Researcher: The target is the bacterial ribosomal silencing factor RsfS: MMQAQALLDLVKGTLLDSKGRDVHVLDVQKLTDITDFMVIVSGTSNVHIRSMTEKLVEAMHKQNLRPMGVEGTDPGDWVLIDCGDVVVHLMRPQTRDFYSLEKLWYSGKASDVLNV

The starting antibody Fv, numbered sequentially along each chain, is: VH: DVQLQESGPSLVKPSQTLSLTCSVTGDSVASNAWSWIRKFPGNRLEYMGYVFTGSFKGYNPSLKSRISITRDTSKNQYYLDLNSVTTEDTATYYCANGNGEYWGQGTLVTVSA VL: DIVLTQSPATLSVTPGNSVSLSCRASQSVDDALHWYQQKSHESPRLLIKAASELVSGIPSRFSGSGSGTDFTLSINSVETEDFGMYFCQQSYALPFTFGGGTKLEIK

Modeller: All structures and binding outcomes here are computational estimates, and none has been measured.

Researcher: Does VH S31R + VH K57H + VH N99F + VL S91F improve affinity?

Modeller: Yes, predicted affinity improves, and this becomes the parent sequence. In CDR-H1, VH Arg31 keeps serine's contact with target Tyr99 and adds Trp78 and a salt bridge to Asp77. VH His57 retains the backbone hydrogen bond to target Thr32 and adds Ile34. In CDR-H3, where asparagine only grazed target Leu104, VH Phe99 lies against Ser100, Lys103 and Leu104. VL Phe91 trades a hydrogen bond to target Tyr106's backbone for packing against that residue. Longer reach and more buried surface probably help, though no mutation can be credited alone.

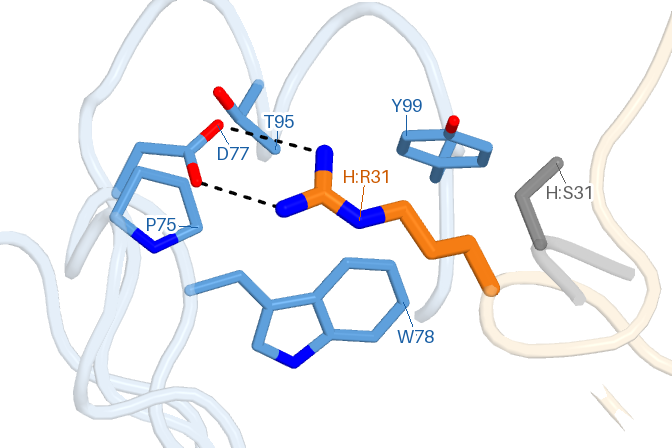
VH S31R near target Asp77, Trp78 and Tyr99, with the old side chain gray, the new one orange and target residues blue. Dashes in these pictures mark polar contacts in a single prediction; a bond that most other predictions lack is treated as absent in the text.

Researcher: Does VH R31I + VH Y50H + VH G54S + VL F91I show enhanced affinity over the parent sequence?

Modeller: No, predicted affinity is greatly diminished, and the complex cannot be placed reliably. Isoleucine at VH 31 cannot pair with target Asp77. Two aromatic contacts also change, VH Tyr50 against target Trp105 and VL Phe91 against Tyr106, while VH Gly54 was only marginally involved. Any combination could be responsible.

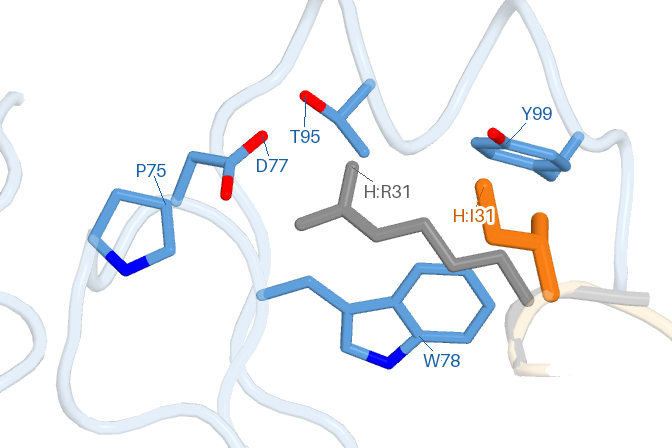
VH R31I, laid onto the parent's pose, near target Asp77, Trp78 and Tyr99.

Researcher: Would ordering VH N32R + VL A93G give me a better binder?

Modeller: No, a worse one is predicted. VH Asn32 rests against target Tyr99, whereas arginine only skims Tyr99 and Lys103, whose like charge may be unwelcome. Removing the methyl of VL Ala93 nearly ends its contact with target Lys30. VH Arg31 also loses its salt bridge.

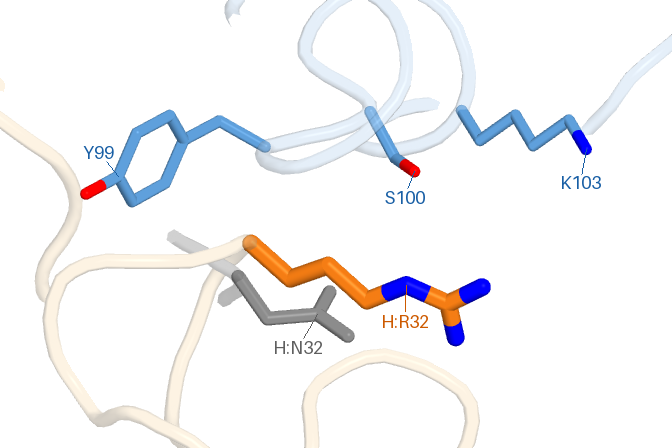
VH N32R near target Tyr99, Ser100 and Lys103, with the parent laid onto the new pose.

Researcher: What would you anticipate from VH T53L?

Modeller: A decline in predicted binding. In CDR-H2, VH Thr53 touches target Trp78, and leucine reaches His89 and Leu101 too. But VH Phe52 loses target His89, VH Phe56 loses Val28, and the VH Arg31 salt bridge breaks. Despite some new contacts elsewhere, the larger side chain seems to unsettle its neighbours.

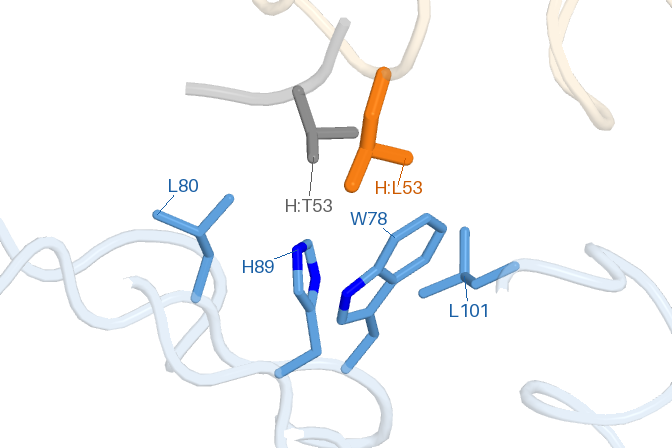
VH T53L near target Trp78, Leu80, His89 and Leu101.

Researcher: Does VH N32F + VH F52W + VH H57Y + VL L94D improve recognition of the target?

Modeller: No, predicted recognition worsens sharply, leaving no dependable binding geometry. VH Phe52 sits among target Met38, His89, Leu101 and Trp105, where tryptophan may not fit, and VL Asp94 replaces a leucine against nonpolar target Leu31. VH 32 and 57 also grow bulkier, so the cause stays unresolved.

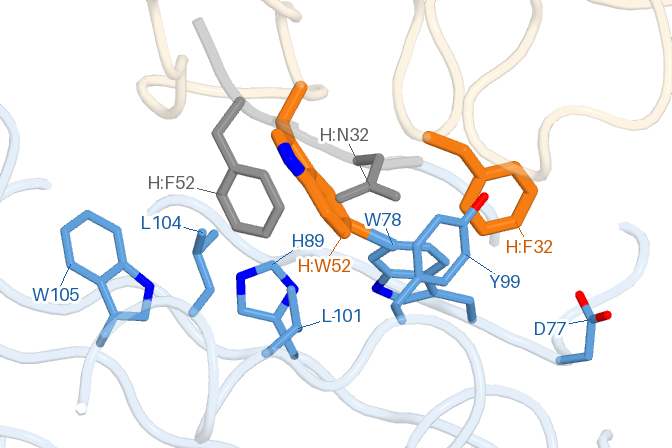
VH F52W and VH N32F near target His89, Tyr99, Leu101 and Trp105.

Researcher: If I drop VH F56P + VL F91Y from the panel, would I miss a better binder?

Modeller: No, predicted binding falls steeply, with no trustworthy arrangement of the complex. VH Phe56 covers target Val28, Thr32, Ile34, Thr35, Met38 and Trp105. Proline cannot span that largely nonpolar patch and constrains the loop. It is the likelier cause, but the hydroxyl added at VL 91, beside target Tyr106, could contribute.

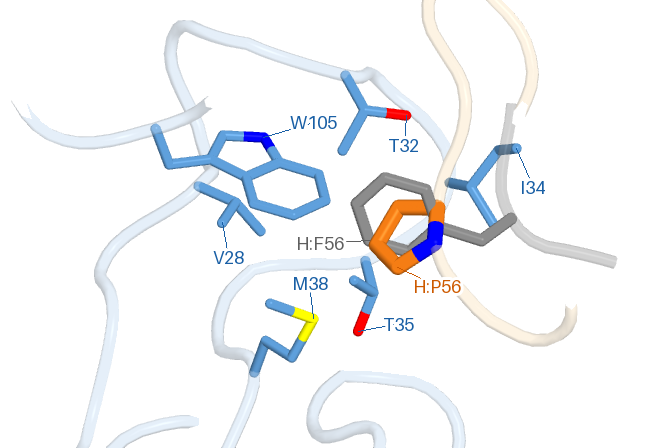
VH F56P near target Val28, Thr32, Ile34, Thr35, Met38 and Trp105.

Researcher: Can you tell me whether VH Y50I improves affinity?

Modeller: No, predicted affinity drops heavily, and this single mutation leaves the docking uncertain. VH Tyr50 hydrogen-bonds to the backbone of target Leu31 and leans on Trp105. Isoleucine offers neither hydroxyl nor ring, suggesting that hydrophobicity alone is insufficient here.

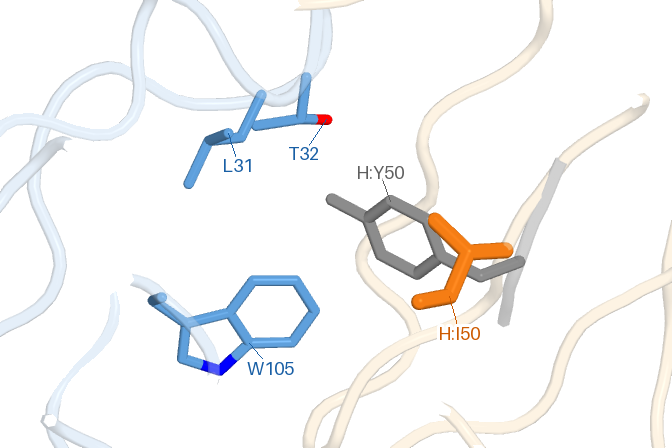
VH Y50I, laid onto the parent's pose, near target Leu31, Thr32 and Trp105.

Researcher: Does VL D31S + VL Y92D show enhanced affinity?

Modeller: Yes, predicted affinity is enhanced, and both mutations join the parent sequence. In CDR-L3, VL Tyr92 simply rested on target Lys30. Aspartate forms a salt bridge with it, and also contacts Ser107, hydrogen-bonding through the backbone. In CDR-L1, VL Ser31 gives up a hydrogen bond to target Tyr106 but stays against it, now joined by VL Asp30. Moving a negative charge toward the lysine plausibly helps, though neither mutation is isolated.

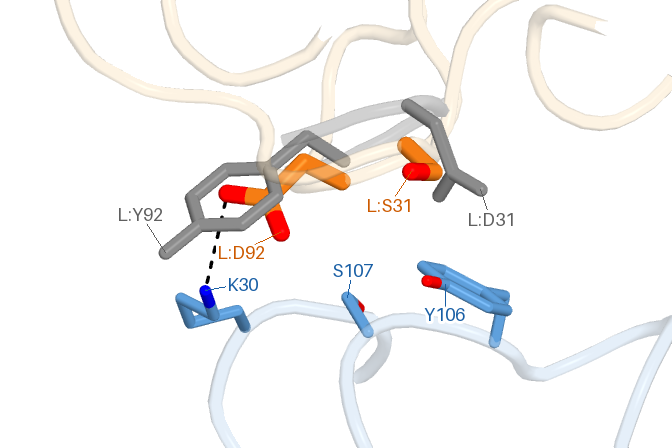
VL Y92D and VL D31S near target Lys30, Tyr106 and Ser107.

Researcher: Would ordering VH Y50V give me a better binder?

Modeller: No, a far worse one is expected, with no credible placement on the target. Valine, shorter still than isoleucine, cannot supply tyrosine's hydrogen bond to target Leu31 or its flat face against Trp105. Both substitutions suggest that VH 50 needs the ring, the hydroxyl or both.

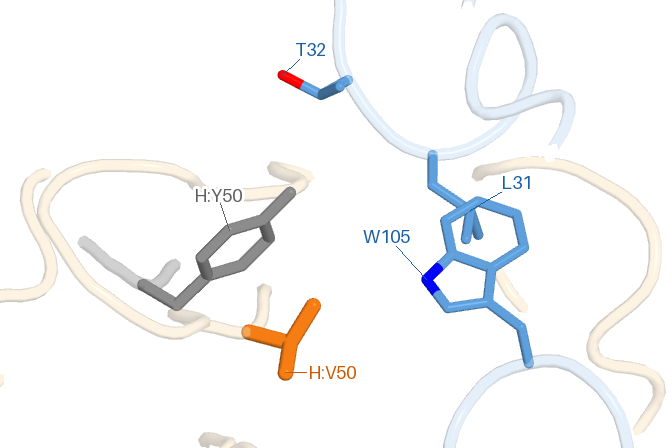
VH Y50V near target Leu31, Thr32 and Trp105.

Researcher: What would you anticipate from VH N32Y + VH F99Q + VL S31M + VL D92T?

Modeller: A large predicted decline. VH Gln99 merely brushes target Lys103, where phenylalanine covered Ser100 and Leu104 as well. VL Thr92 cannot form the salt bridge to target Lys30, and VL Met31 leaves Tyr106. VH Tyr32 meets target Ser100 instead of Tyr99, and VH Arg31 loses Asp77. Both chains give up contacts, so the cost is probably shared.

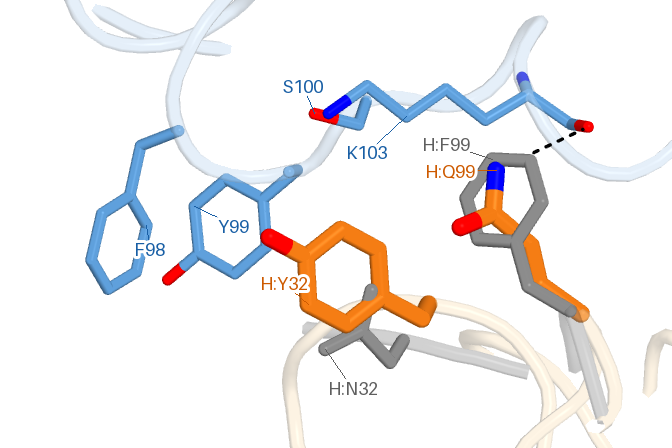
VH F99Q and VH N32Y near target Tyr99, Ser100 and Lys103, with the parent laid onto the new pose.

Researcher: Does VH N32T + VH F56W improve recognition?

Modeller: No, predicted recognition is much worse. VH Trp56 covers nearly the same patch as phenylalanine, exchanging target Ile34 for Val87, but VH Thr32 hardly reaches Tyr99. VH Arg31 loses target Asp77 and Trp78, and VH Phe52 loses His89. A new salt bridge from VL Asp92 to target Lys109 evidently does not compensate.

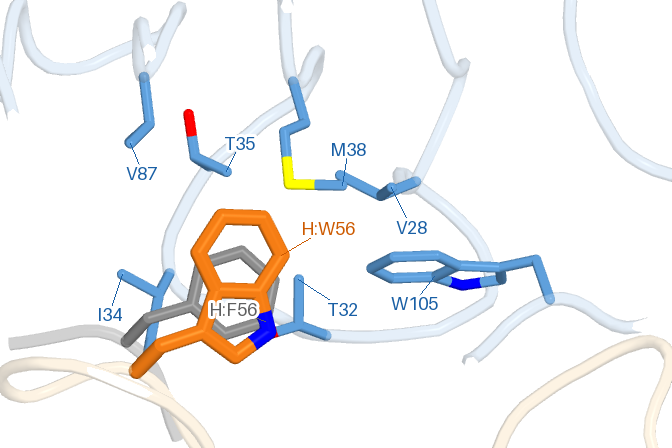
VH F56W near target Val28, Ile34, Met38, Val87 and Trp105.

Researcher: If I drop VH S55G, would I miss a better binder?

Modeller: No, predicted binding declines. VH Ser55 only grazes target Ile34 and Asp82, and glycine makes no lasting contact. Elsewhere, VH Ala33 loses target Trp105 and VL Asp30 loses Tyr106. So small a local change explains little, though glycine may loosen CDR-H2.

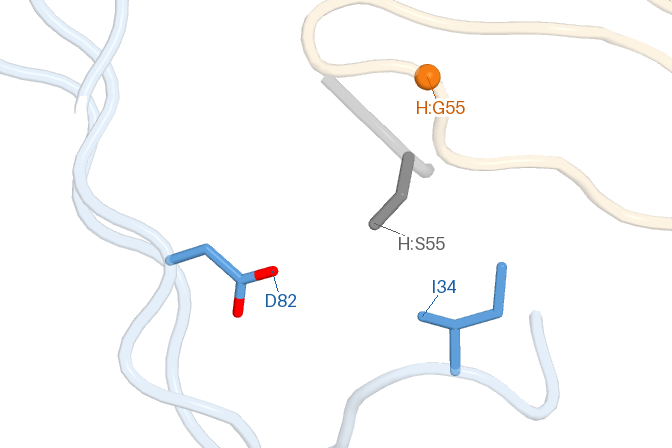
VH S55G near target Ile34 and Asp82.

Researcher: Does VH R31N + VL A32D + VL D92L + VL A93D improve affinity?

Modeller: No, predicted affinity drops sharply, and no convincing complex emerges. The mutations remove the charges that pair with target Asp77 and Lys30. They also put aspartates where small VL alanines sat against target Tyr106 and Lys30. Charge probably needs precise placement, though these effects cannot be separated.

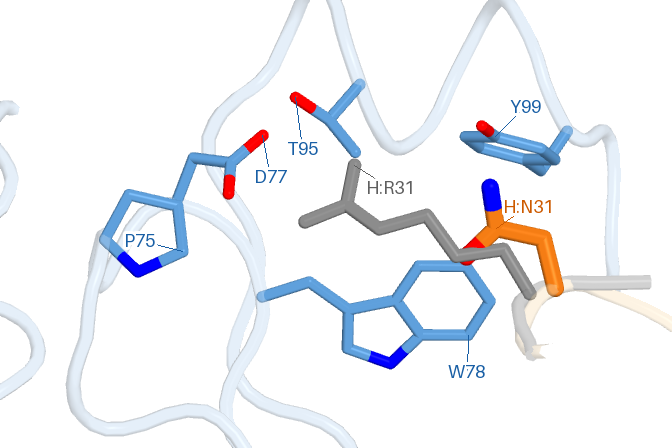
VH R31N, laid onto the parent's pose, near target Asp77, Trp78 and Tyr99.

Researcher: Does VH T53V show enhanced affinity?

Modeller: Yes, predicted affinity is enhanced, and it enters the parent sequence. Valine touches target Trp78 just as threonine did, and VL Asp30 loses Tyr106, so the contacts alone do not explain the gain. Valine keeps threonine's branched shape while replacing a hydroxyl with a methyl, which may suit the tryptophan without leucine's extra bulk.

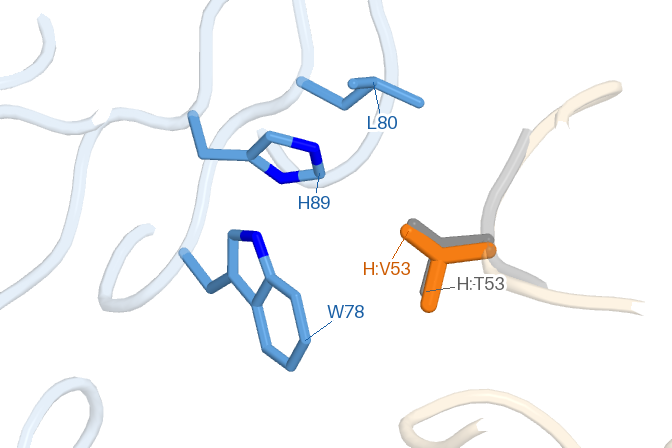
VH T53V near target Trp78, Leu80 and His89.

Researcher: Would ordering VH Y50K + VH F52H give me a better binder?

Modeller: No, a far worse one is predicted, and its position on the target is unresolved. Both original rings lie against target Trp105, and VH Phe52 also meets Met38 and Leu101. A charged lysine and a polar histidine are probably poor partners for that greasy surface.

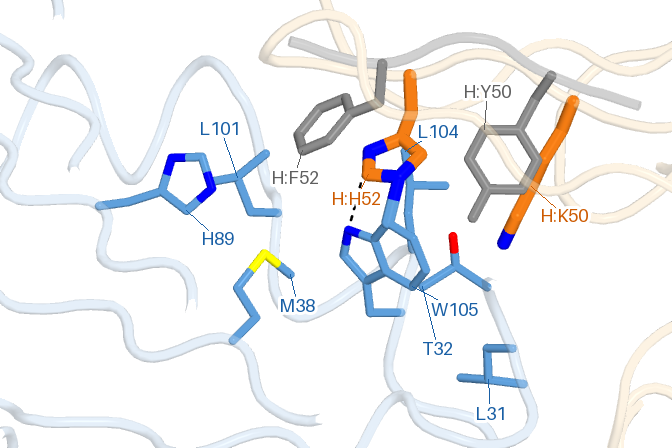
VH F52H and VH Y50K near target Leu31, Met38, Leu101 and Trp105.

Researcher: What would you anticipate from VH N32W + VH F52V + VH G98W + VL D92E?

Modeller: A steep decline in predicted binding, despite new contacts. VH Trp32 moves from target Tyr99 to Ser100, Lys103 and Leu104. VH Trp98, replacing a barely engaged glycine, meets target Trp105 and hydrogen-bonds to Leu104's backbone. VL Glu92 pairs with target Lys109 as well as Lys30. However, VH Val52 touches only target Leu104, abandoning phenylalanine's pocket, and VH Arg31 loses Asp77. The additions apparently cannot replace those anchors.

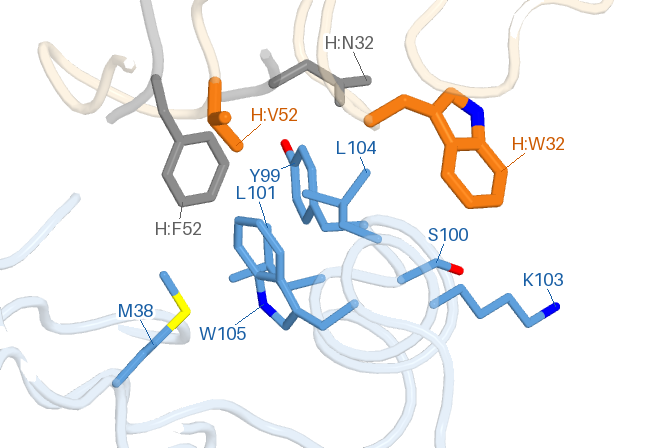
VH F52V and VH N32W near target Met38, Tyr99, Leu101, Leu104 and Trp105.

Researcher: Does VH F52L + VH F99I improve recognition?

Modeller: No, predicted recognition worsens greatly. VH Leu52 keeps target Leu101 and Trp105 but loses Met38 and His89. VH Ile99 scarcely reaches target Lys103 and Leu104. VH Arg31 shifts from target Asp77 toward Phe98. Aliphatic side chains seem unable to fill the space these rings occupy, though their separate costs are unknown.

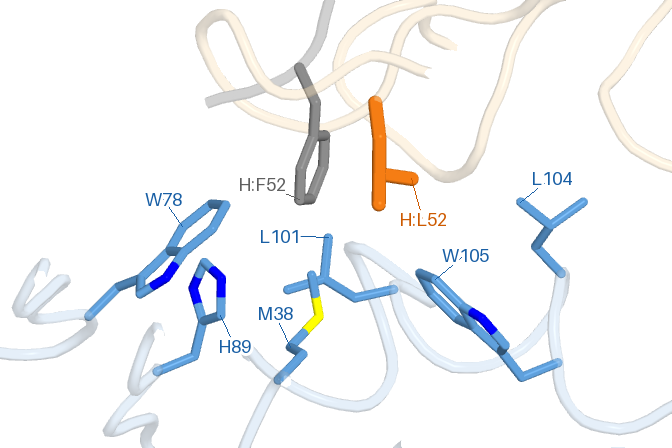
VH F52L near target Met38, His89, Leu101 and Trp105.

Researcher: If I drop VH Y50K + VH G58Y + VH G98K + VL S31D, would I miss a better binder?

Modeller: No, predicted binding is far weaker, with no reliable docking. VH Tyr50 goes again, which alone was very costly with isoleucine or valine. Large side chains replace glycines close to target Leu31 and Leu104 and may crowd them. VL Asp31 merely restores the starting residue beside target Tyr106, making it a less likely cause.

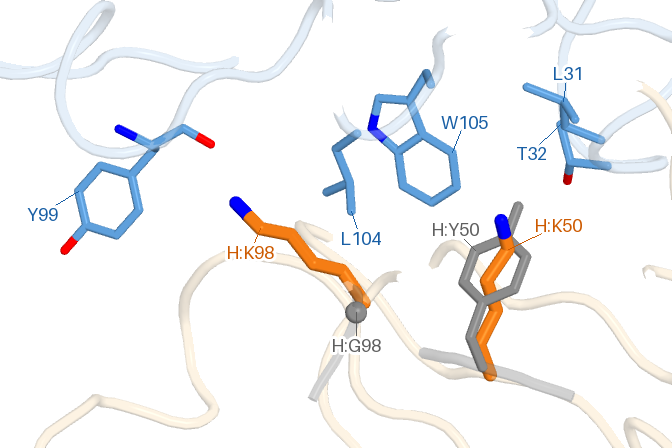
VH Y50K and VH G98K, laid onto the parent's pose, near target Leu31, Leu104 and Trp105.

Researcher: Which design comes out best overall?

Modeller: The one carrying VH S31R + VH T53V + VH K57H + VH N99F + VL D31S + VL S91F + VL Y92D. It is predicted to bind far better than the start, with moderate confidence in the interface. Its sequence is: VH: DVQLQESGPSLVKPSQTLSLTCSVTGDSVARNAWSWIRKFPGNRLEYMGYVFVGSFHGYNPSLKSRISITRDTSKNQYYLDLNSVTTEDTATYYCANGFGEYWGQGTLVTVSA VL: DIVLTQSPATLSVTPGNSVSLSCRASQSVDSALHWYQQKSHESPRLLIKAASELVSGIPSRFSGSGSGTDFTLSINSVETEDFGMYFCQQFDALPFTFGGGTKLEIK

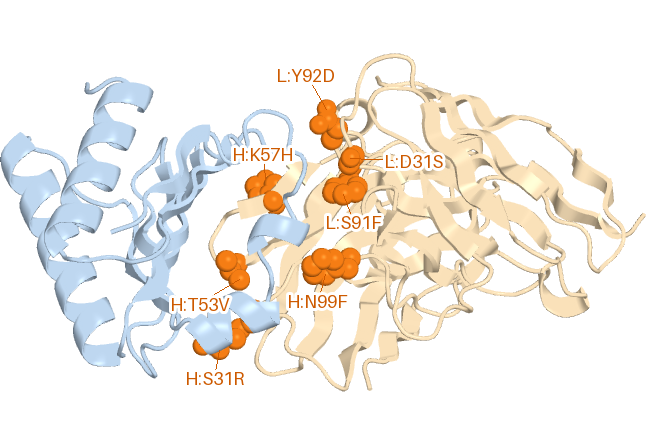
The final complex, with the target pale blue, the binder pale orange and side chains that differ from the start as orange spheres.

Researcher: What does this target want from a binder?

Modeller: The predictions favor an aromatic core around target Trp105: VH Tyr50, which also bonds to the Leu31 backbone, and phenylalanines at VH 52 and 56. The best design adds VH Phe99 against target Leu104, VL Phe91 against Tyr106, and nonpolar VL Leu94 and Phe96 against Leu31. Complementary charges surround these, with VH Arg31 at target Asp77, VL Asp92 at Lys30, and framework VH Lys64 at Asp33. Beside target Trp78, compact valine is preferred at VH 53.

The predictions disfavor aliphatic residues at VH 50, leucine at VH 53 and glycine at VH 55. Every variant altering VH Asn32, Phe52, Phe56 or Phe99 also fares worse, though always alongside other mutations. Avoid extra bulk that displaces the existing rings and salt bridges, even when it brings new contacts.